The target is a sigma factor from Micromonospora, possibly a single domain of it.

Target sequence: MDEDERARLAEFVGSRTPALMRVAYLLTGDRNAAEDLFQSALARTIPKWETIRHADPEGYLRVVMYREQISWWRRLHGGSATDAAPR

Starting nanobody sequence: QVQLVESGGGLVQAGGSLRLSCAASGRTIILYGMAWFRQAPGKEREFVAAVGVAGVTDYADSVKGRFTISRDNAKNTVFLQMNSLKPEDTAVYYCAANSPFSRRRTASAYDYWGQGTQVTVSS

Co-folded model of the target and the binder:
Amino acid sequence: MDEDERARLAEFVGSRTPALMRVAYLLTGDRNAAEDLFQSALARTIPKWETIRHADPEGYLRVVMYREQISWWRRLHGGSATDAAPR
Amino acid sequence: QVQLVESGGGLVQAGGSLRLSCAASGRTIILYGMAWFRQAPGKEREFVAAVGVAGVTDYADSVKGRFTISRDNAKNTVFLQMNSLKPEDTAVYYCAANSPFSRRRTASAYDYWGQGTQVTVSS
Repeated sequence: MDEDERARLAEFVGSRTPALMRVAYLLTGDRNAAEDLFQSALARTIPKWETIRHADPEGYLRVVMYREQISWWRRLHGGSATDAAPR
Repeated sequence: QVQLVESGGGLVQAGGSLRLSCAASGRTIILYGMAWFRQAPGKEREFVAAVGVAGVTDYADSVKGRFTISRDNAKNTVFLQMNSLKPEDTAVYYCAANSPFSRRRTASAYDYWGQGTQVTVSS
């Protein structure tokens, strides 16, 4: 990511973090976990920023946060510790 | 690249207050997790406080309730308000920045460091 792309990303983050954190908090129920989820989604956005910024970057980040939280819940509650199914 | 310069250290009596500033240049701090660490003579550098990209804070138990970290992205500056200072708070205080955006307690997670500012608390 070049310096111009970084500056545009910083502008977006500076203005949209309150709204995106509200979504992250609704998904996680915990302010610390919400910031971790938001930060993880931002990190995934960096390689794609130039493409995404011309469309709907806030909508994209919401989808990424939702998908990551669902994947996290699957790994945490996947039933591996209580699986009694016969083979 | 981000450059970090601490200021506001000095000599203060126990029970007093100081406010440290960390001025950043070269890049905006908006995309960085920011932290304060401190190091007393003969001791390892220890975590004091951190603030993430969204303003969520974390504090070492020894300073919780007495110190407050804050960030002002418009001024490109991070602050540490230190109240109810104790002689045990005597150290060089360092500002640090982490490019993965997040709060961390371990010094090795931070890519950029200031030169430090001395805080001395007399009894």

All structures and outcomes described here are computed predictions, not measurements.

## Trial 1: F101L

Variant F101L has a predicted affinity similar to that of the template, the best design so far and here the starting nanobody. In the binder's CDR3 (numbering is sequential along each chain), F101 packs against the target's Q39, L42, A43 and I46. Leucine only grazes Q39, while binder A54 gains contact with target F38. The contacts do not clearly explain the even result, and the template is unchanged.

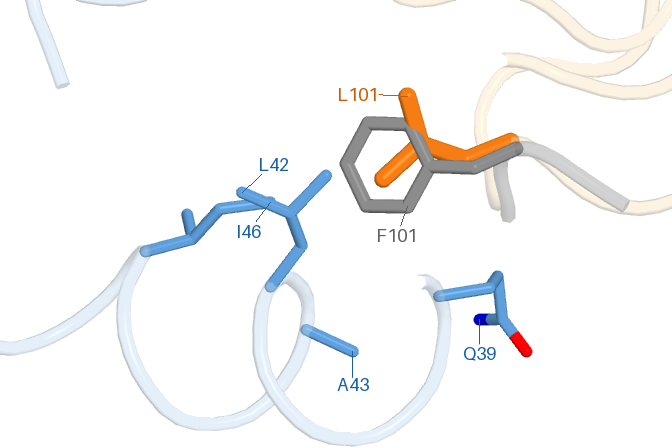
F101L near Q39, L42, A43 and I46, with the old side chain gray, the new one orange and target residues blue. Only one of the repeated predictions is pictured each time, with dashes for its possible hydrogen bonds; the text goes by what most predictions agree on, which may be fewer bonds.

## Trial 2: F101W

Assuming the binder acquires F101W, the complex is predicted to be less stable. Tryptophan touches the target's Q39 and A43 and forms a backbone hydrogen bond with Q39, but misses L42 and I46. Binder I30 also loses target G14. The larger ring probably fits this hydrophobic patch poorly, and F101 stays.

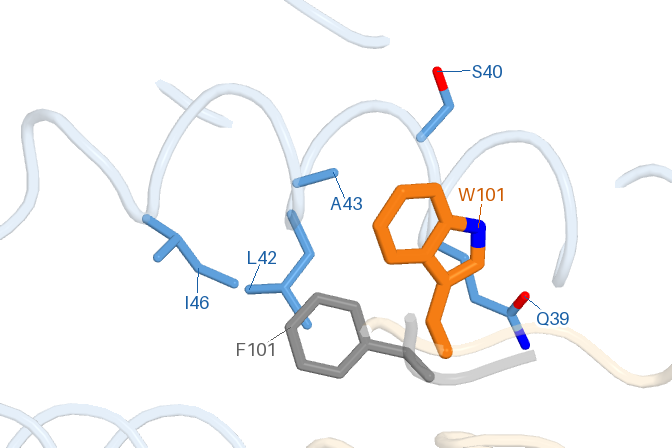
F101W beside target Q39, L42, A43 and I46.

## Trial 3: R103L

Here R103L sharply lowers predicted binding. R103, in CDR3, forms salt bridges with the target's E35 and D36. Leucine rests against target N32 and E35 but offers no complementary charge, and the binder shifts. This acidic patch appears to need a positive partner, so arginine is retained.

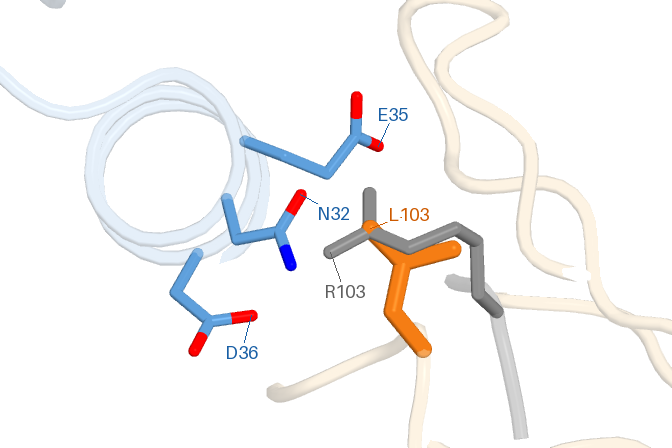
R103L with target N32, E35 and D36.

## Trial 4: L31W

Variant L31W has a much lower predicted affinity than the template. In CDR1, L31 lies against L9, A10 and V13 on a target helix. With tryptophan, no reliable binding arrangement emerges. The indole may be too bulky for this nonpolar surface, and the substitution is dropped.

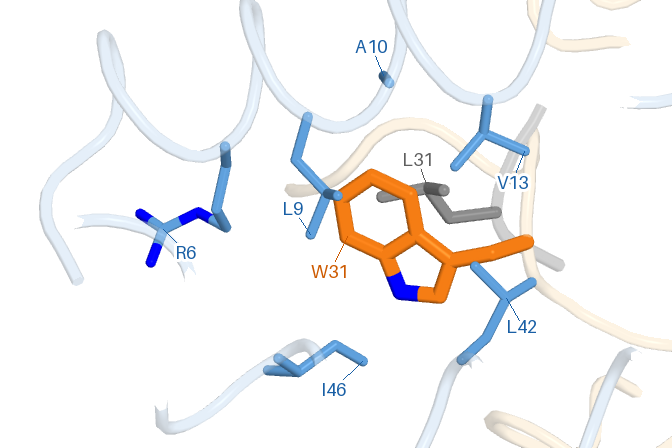
L31W among target R6, L9, A10 and V13.

## Trial 5: G52N and V53K

With G52N and V53K in CDR2, the complex is expected to be far less stable. Binder G52 only brushes the target's E35, while V53 packs against target F38. The variant cannot be placed with confidence. Crowding at 52 or a charge beside the aromatic ring could be responsible, but the effects cannot be separated. Neither substitution is kept.

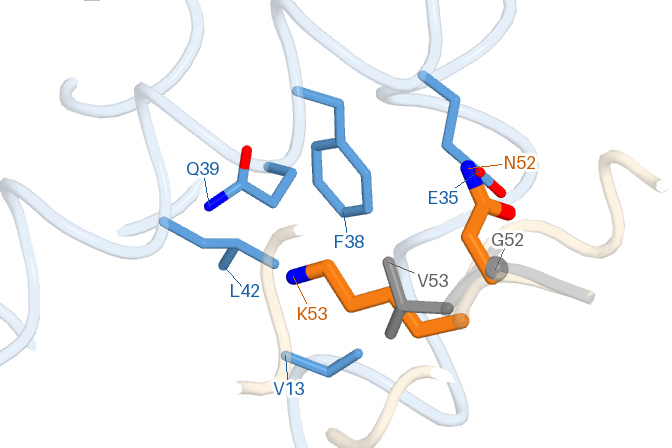
G52N and V53K, laid onto the earlier design's pose, near target E35, F38, Q39 and L42.

## Trial 6: V56H

Here V56H keeps predicted binding about steady. V56, in CDR2, touches the target's R31, N32 and E35, and makes a backbone hydrogen bond with E35. Histidine hydrogen-bonds to R31 and E35 and still leans on R31. The binder shifts, bringing its L31 to target Q39 and A43 but separating its R27 from target E3 and R6. Gains and losses seem to cancel, and valine remains.

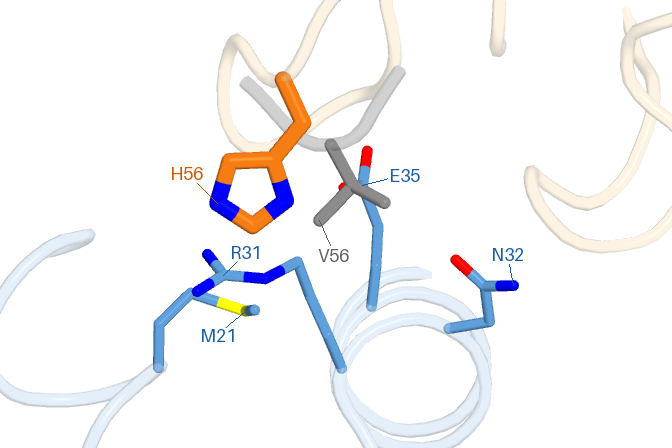
V56H beside target R31, N32 and E35.

## Trial 7: S102N

Variant S102N is predicted to match the template in affinity. In CDR3, serine barely reaches the target's Q39, whereas the longer asparagine packs against it. This extra contact with a polar side chain apparently adds little, and it is not carried forward.

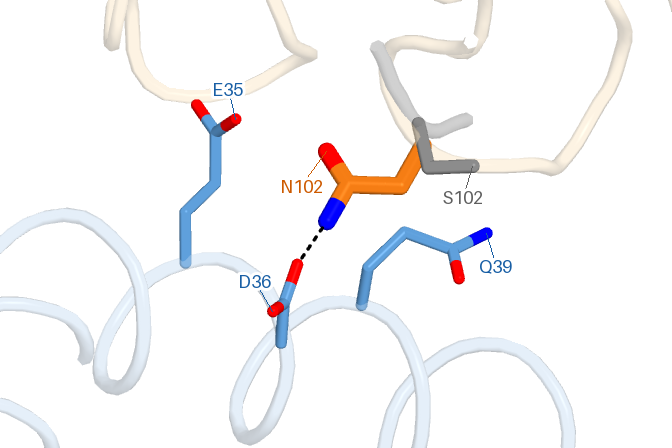
S102N near target E35, D36 and Q39.

## Trial 8: I30N

If the binder acquires I30N, the modelled complex is less stable. I30, in CDR1, covers the target's A10, V13 and G14. Asparagine touches A10 and hydrogen-bonds to its backbone, but gives up V13 and G14. The polar bond seems a poor exchange for hydrophobic coverage, so isoleucine stays.

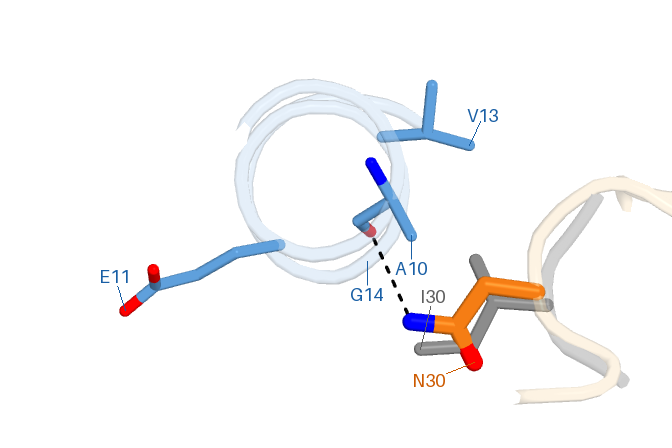
I30N against target A10, V13 and G14.

## Trial 9: A54F and R103E

Here A54F and R103E together greatly lower predicted binding. In CDR2, A54 fits against the target's M21 and E35 and makes a backbone hydrogen bond with E35, while binder R103 pairs with E35 and D36. The variant has no dependable pose. Glutamate probably repels those acids and phenylalanine may crowd CDR2, though neither effect is isolated. Both are discarded.

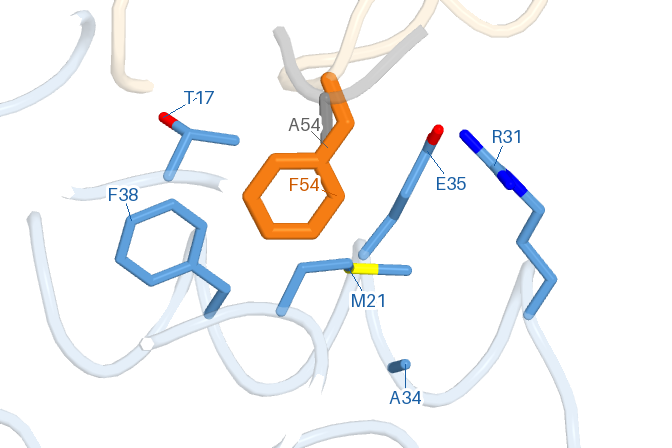
A54F near target T17, M21, E35 and F38.

## Trial 10: A54L

Variant A54L has a lower predicted affinity than the template. Leucine keeps alanine's contacts and also reaches the target's T17 and F38, while binder V53 gains a backbone hydrogen bond with target E35. The added contacts do not account for the decline; perhaps the larger side chain strains a closely fitted loop. Alanine is retained.

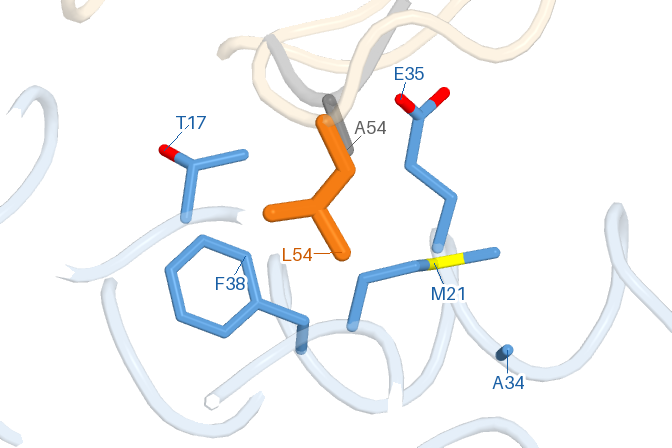
A54L among target T17, M21, E35 and F38.

## Trial 11: P100G

Assuming the binder acquires P100G, the complex is predicted to be more stable. Neither residue at this CDR3 position makes lasting contact with the target. Elsewhere, binder V53 gains a backbone hydrogen bond with target E35, and binder A54 moves its packing from E35 to F38. Binder R103 exchanges its E35 salt bridge for a hydrogen bond with target N32. Removing proline's backbone constraint may let the loops settle better. P100G enters the template.

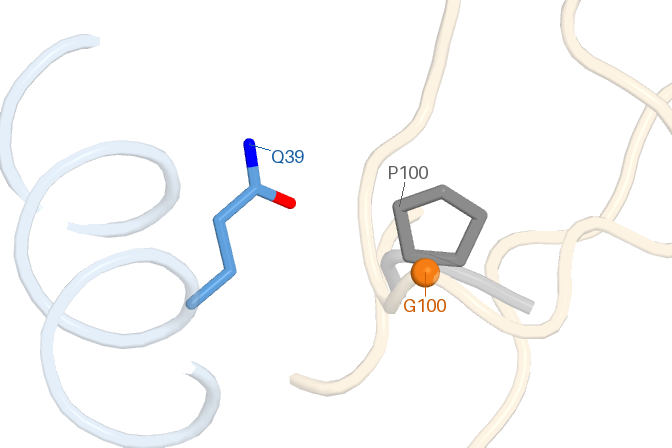
P100G near target Q39.

## Trial 12: F101T

Here F101T strongly lowers predicted binding. Phenylalanine covers the target's L42, A43 and I46, whereas threonine reaches only Q39. The binder shifts: its L31 leaves target A10 and V13 for L42 and I46, and its R27 loses the salt bridge with target E3. A short, polar side chain seems unable to hold this patch, and F101 stays.

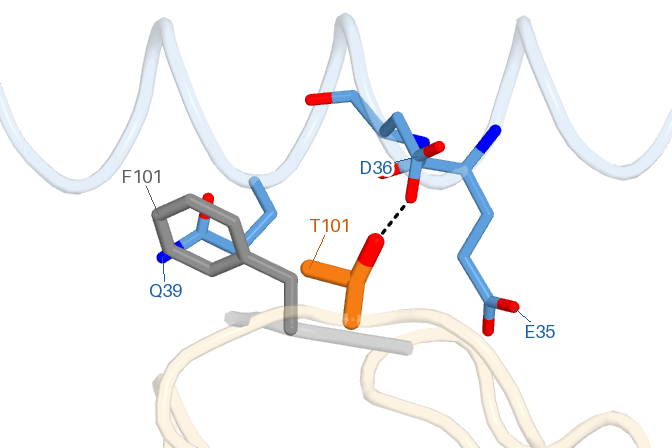
F101T near target E35, D36 and Q39, with the old binder laid onto the new pose.

## Trial 13: V53I

Variant V53I has a higher predicted affinity than the template. Valine here contributes a backbone hydrogen bond with the target's E35; isoleucine instead packs against target F38. Binder A54 moves back from F38 to E35, and binder R103 regains its E35 salt bridge in place of the bond with target N32. The extra carbon plausibly improves the hydrophobic fit against the ring. V53I joins P100G in the template.

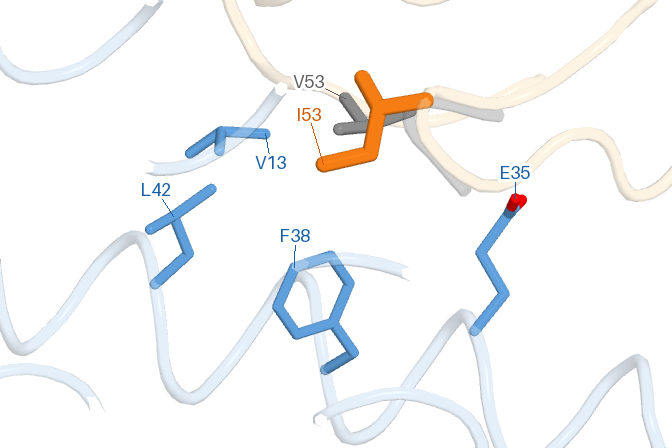
V53I beside target V13, E35, F38 and L42.

## Trial 14: V56E

With V56E in the binder, the complex is expected to be much less stable. Valine's contacts with the target's R31, N32 and E35 give way to no credible pose. Although R31 is positive, glutamate would also lie near the negative E35. Since histidine is tolerated here, charge repulsion is a likelier cause than size. Valine remains.

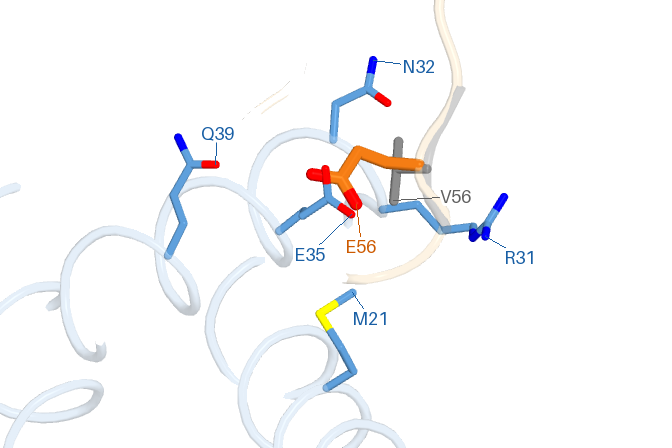
V56E, laid onto the earlier design's pose, near target R31, N32 and E35.

## Trial 15: R103L

Here R103L, now in the updated template, again sharply lowers predicted binding. Arginine forms salt bridges with the target's E35 and D36 and a hydrogen bond with the backbone of target N32. Leucine scarcely touches E35, and the binder shifts so that its R27 leaves target E3 and R6. Arginine appears to help fix the whole orientation, and it is kept.

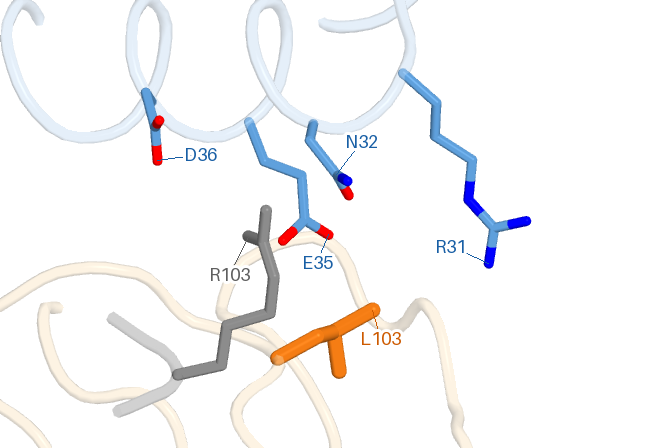
R103L with target R31, N32, E35 and D36.

## Trial 16: L31V and S102Q

The variant carrying L31V and S102Q has a far lower predicted affinity than the template. Like leucine, binder V31 touches the target's L9, A10 and V13, while Q102 packs against target Q39, which serine only grazes. Binder F101 gains target L9, and binder R103 loses its bond with the backbone of target N32. These modest changes explain neither the size of the drop nor which substitution causes it. The template is unchanged.

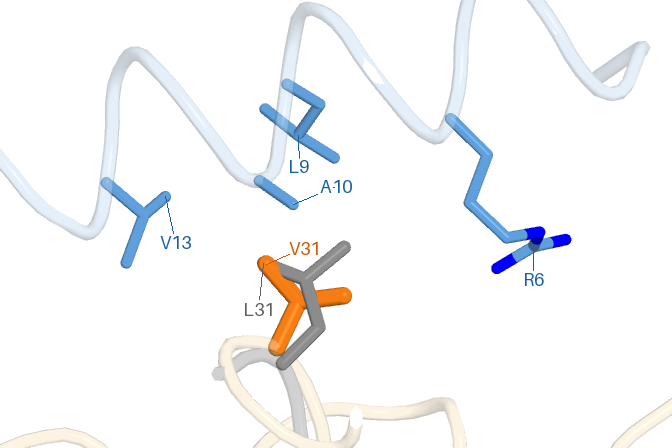
L31V against target R6, L9, A10 and V13.

## Trial 17: A54G and F101L

If the binder acquires A54G and F101L, the modelled complex is more stable. Glycine gives up packing against the target's M21 and E35 but keeps the backbone hydrogen bond with E35. Leucine covers target L42, A43 and I46, as phenylalanine does, and adds Q39. Binder I53 gains target L42 and a backbone bond with E35, and binder S102 meets Q39, although R103 loses its E35 salt bridge.

The smaller residues may allow a closer fit. F101L alone makes little predicted difference in Trial 1, but that template differs, so neither substitution can take sole credit. Both enter the template.

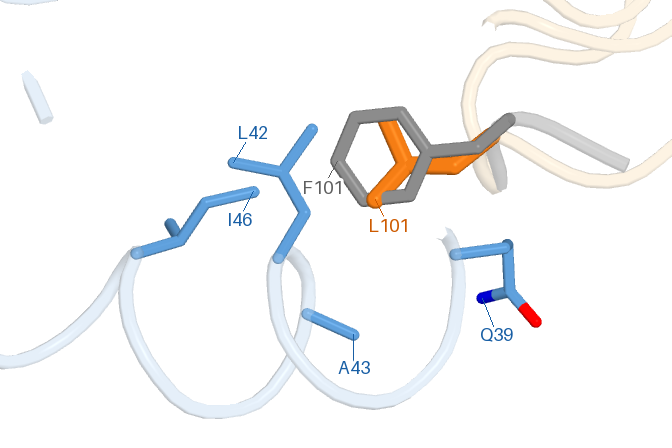
F101L against target Q39, L42, A43 and I46.

## Trial 18: G54T and R103K

Here G54T and R103K greatly lower predicted binding. Threonine hydrogen-bonds to the target's E35 and packs against it and T17, M21 and F38, but binder I53 and G55 lose their backbone bonds with E35. Lysine forms a salt bridge with E35 yet lacks arginine's links to target N32 and D36. Either a crowded CDR2 or the loss of the guanidinium group could be responsible, and neither substitution is kept.

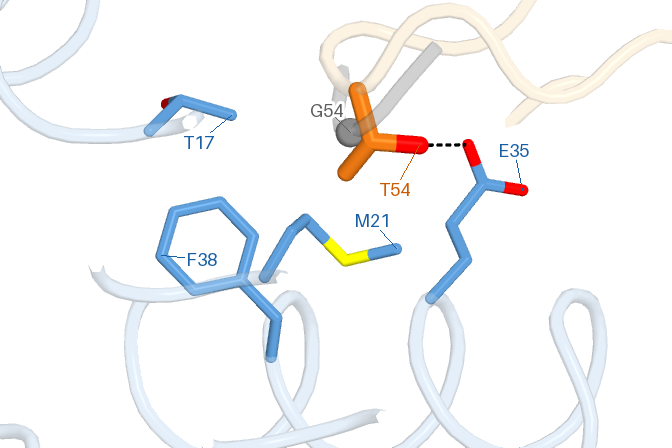
G54T among target T17, M21, E35 and F38.

## What the predictions favor

The best design comes from Trial 17. It carries V53I, A54G, P100G and F101L, has a confidently modelled interface, and is predicted to bind far better than the starting nanobody.

Final sequence: QVQLVESGGGLVQAGGSLRLSCAASGRTIILYGMAWFRQAPGKEREFVAAVGIGGVTDYADSVKGRFTISRDNAKNTVFLQMNSLKPEDTAVYYCAANSGLSRRRTASAYDYWGQGTQVTVSS

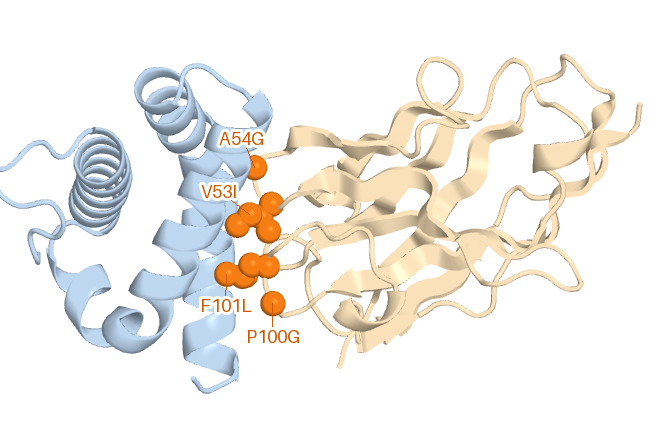
The final complex, with the target pale blue, the binder pale orange and side chains that differ from the start as orange spheres.

The predictions favor medium-sized hydrophobic side chains against the target's nonpolar helical surfaces. Binder I30 and L31 cover the stretch from target L9 to G14, binder I53 meets target F38 and L42, and leucine or phenylalanine at binder 101 covers target L42, A43 and I46. Tryptophan at 31 or 101, asparagine at 30 and threonine at 101 all weaken predicted binding.

Around the target's E35, the predictions favor a compact CDR2 whose residues 53 to 56 offer backbone hydrogen bonds. Glycine or alanine suits binder position 54, where every variant with a larger residue fares worse, though only leucine is tried alone. Position 56 accepts valine or histidine, but glutamate is best avoided.

In CDR3, the predictions favor arginine at binder 103, facing target N32, E35 and D36, and glycine over proline at 100, probably for backbone freedom. Binder R27 supplies a further salt bridge with target E3, though it is never substituted. Overall, this target appears to reward a close hydrophobic fit and a well-placed positive charge more than added bulk.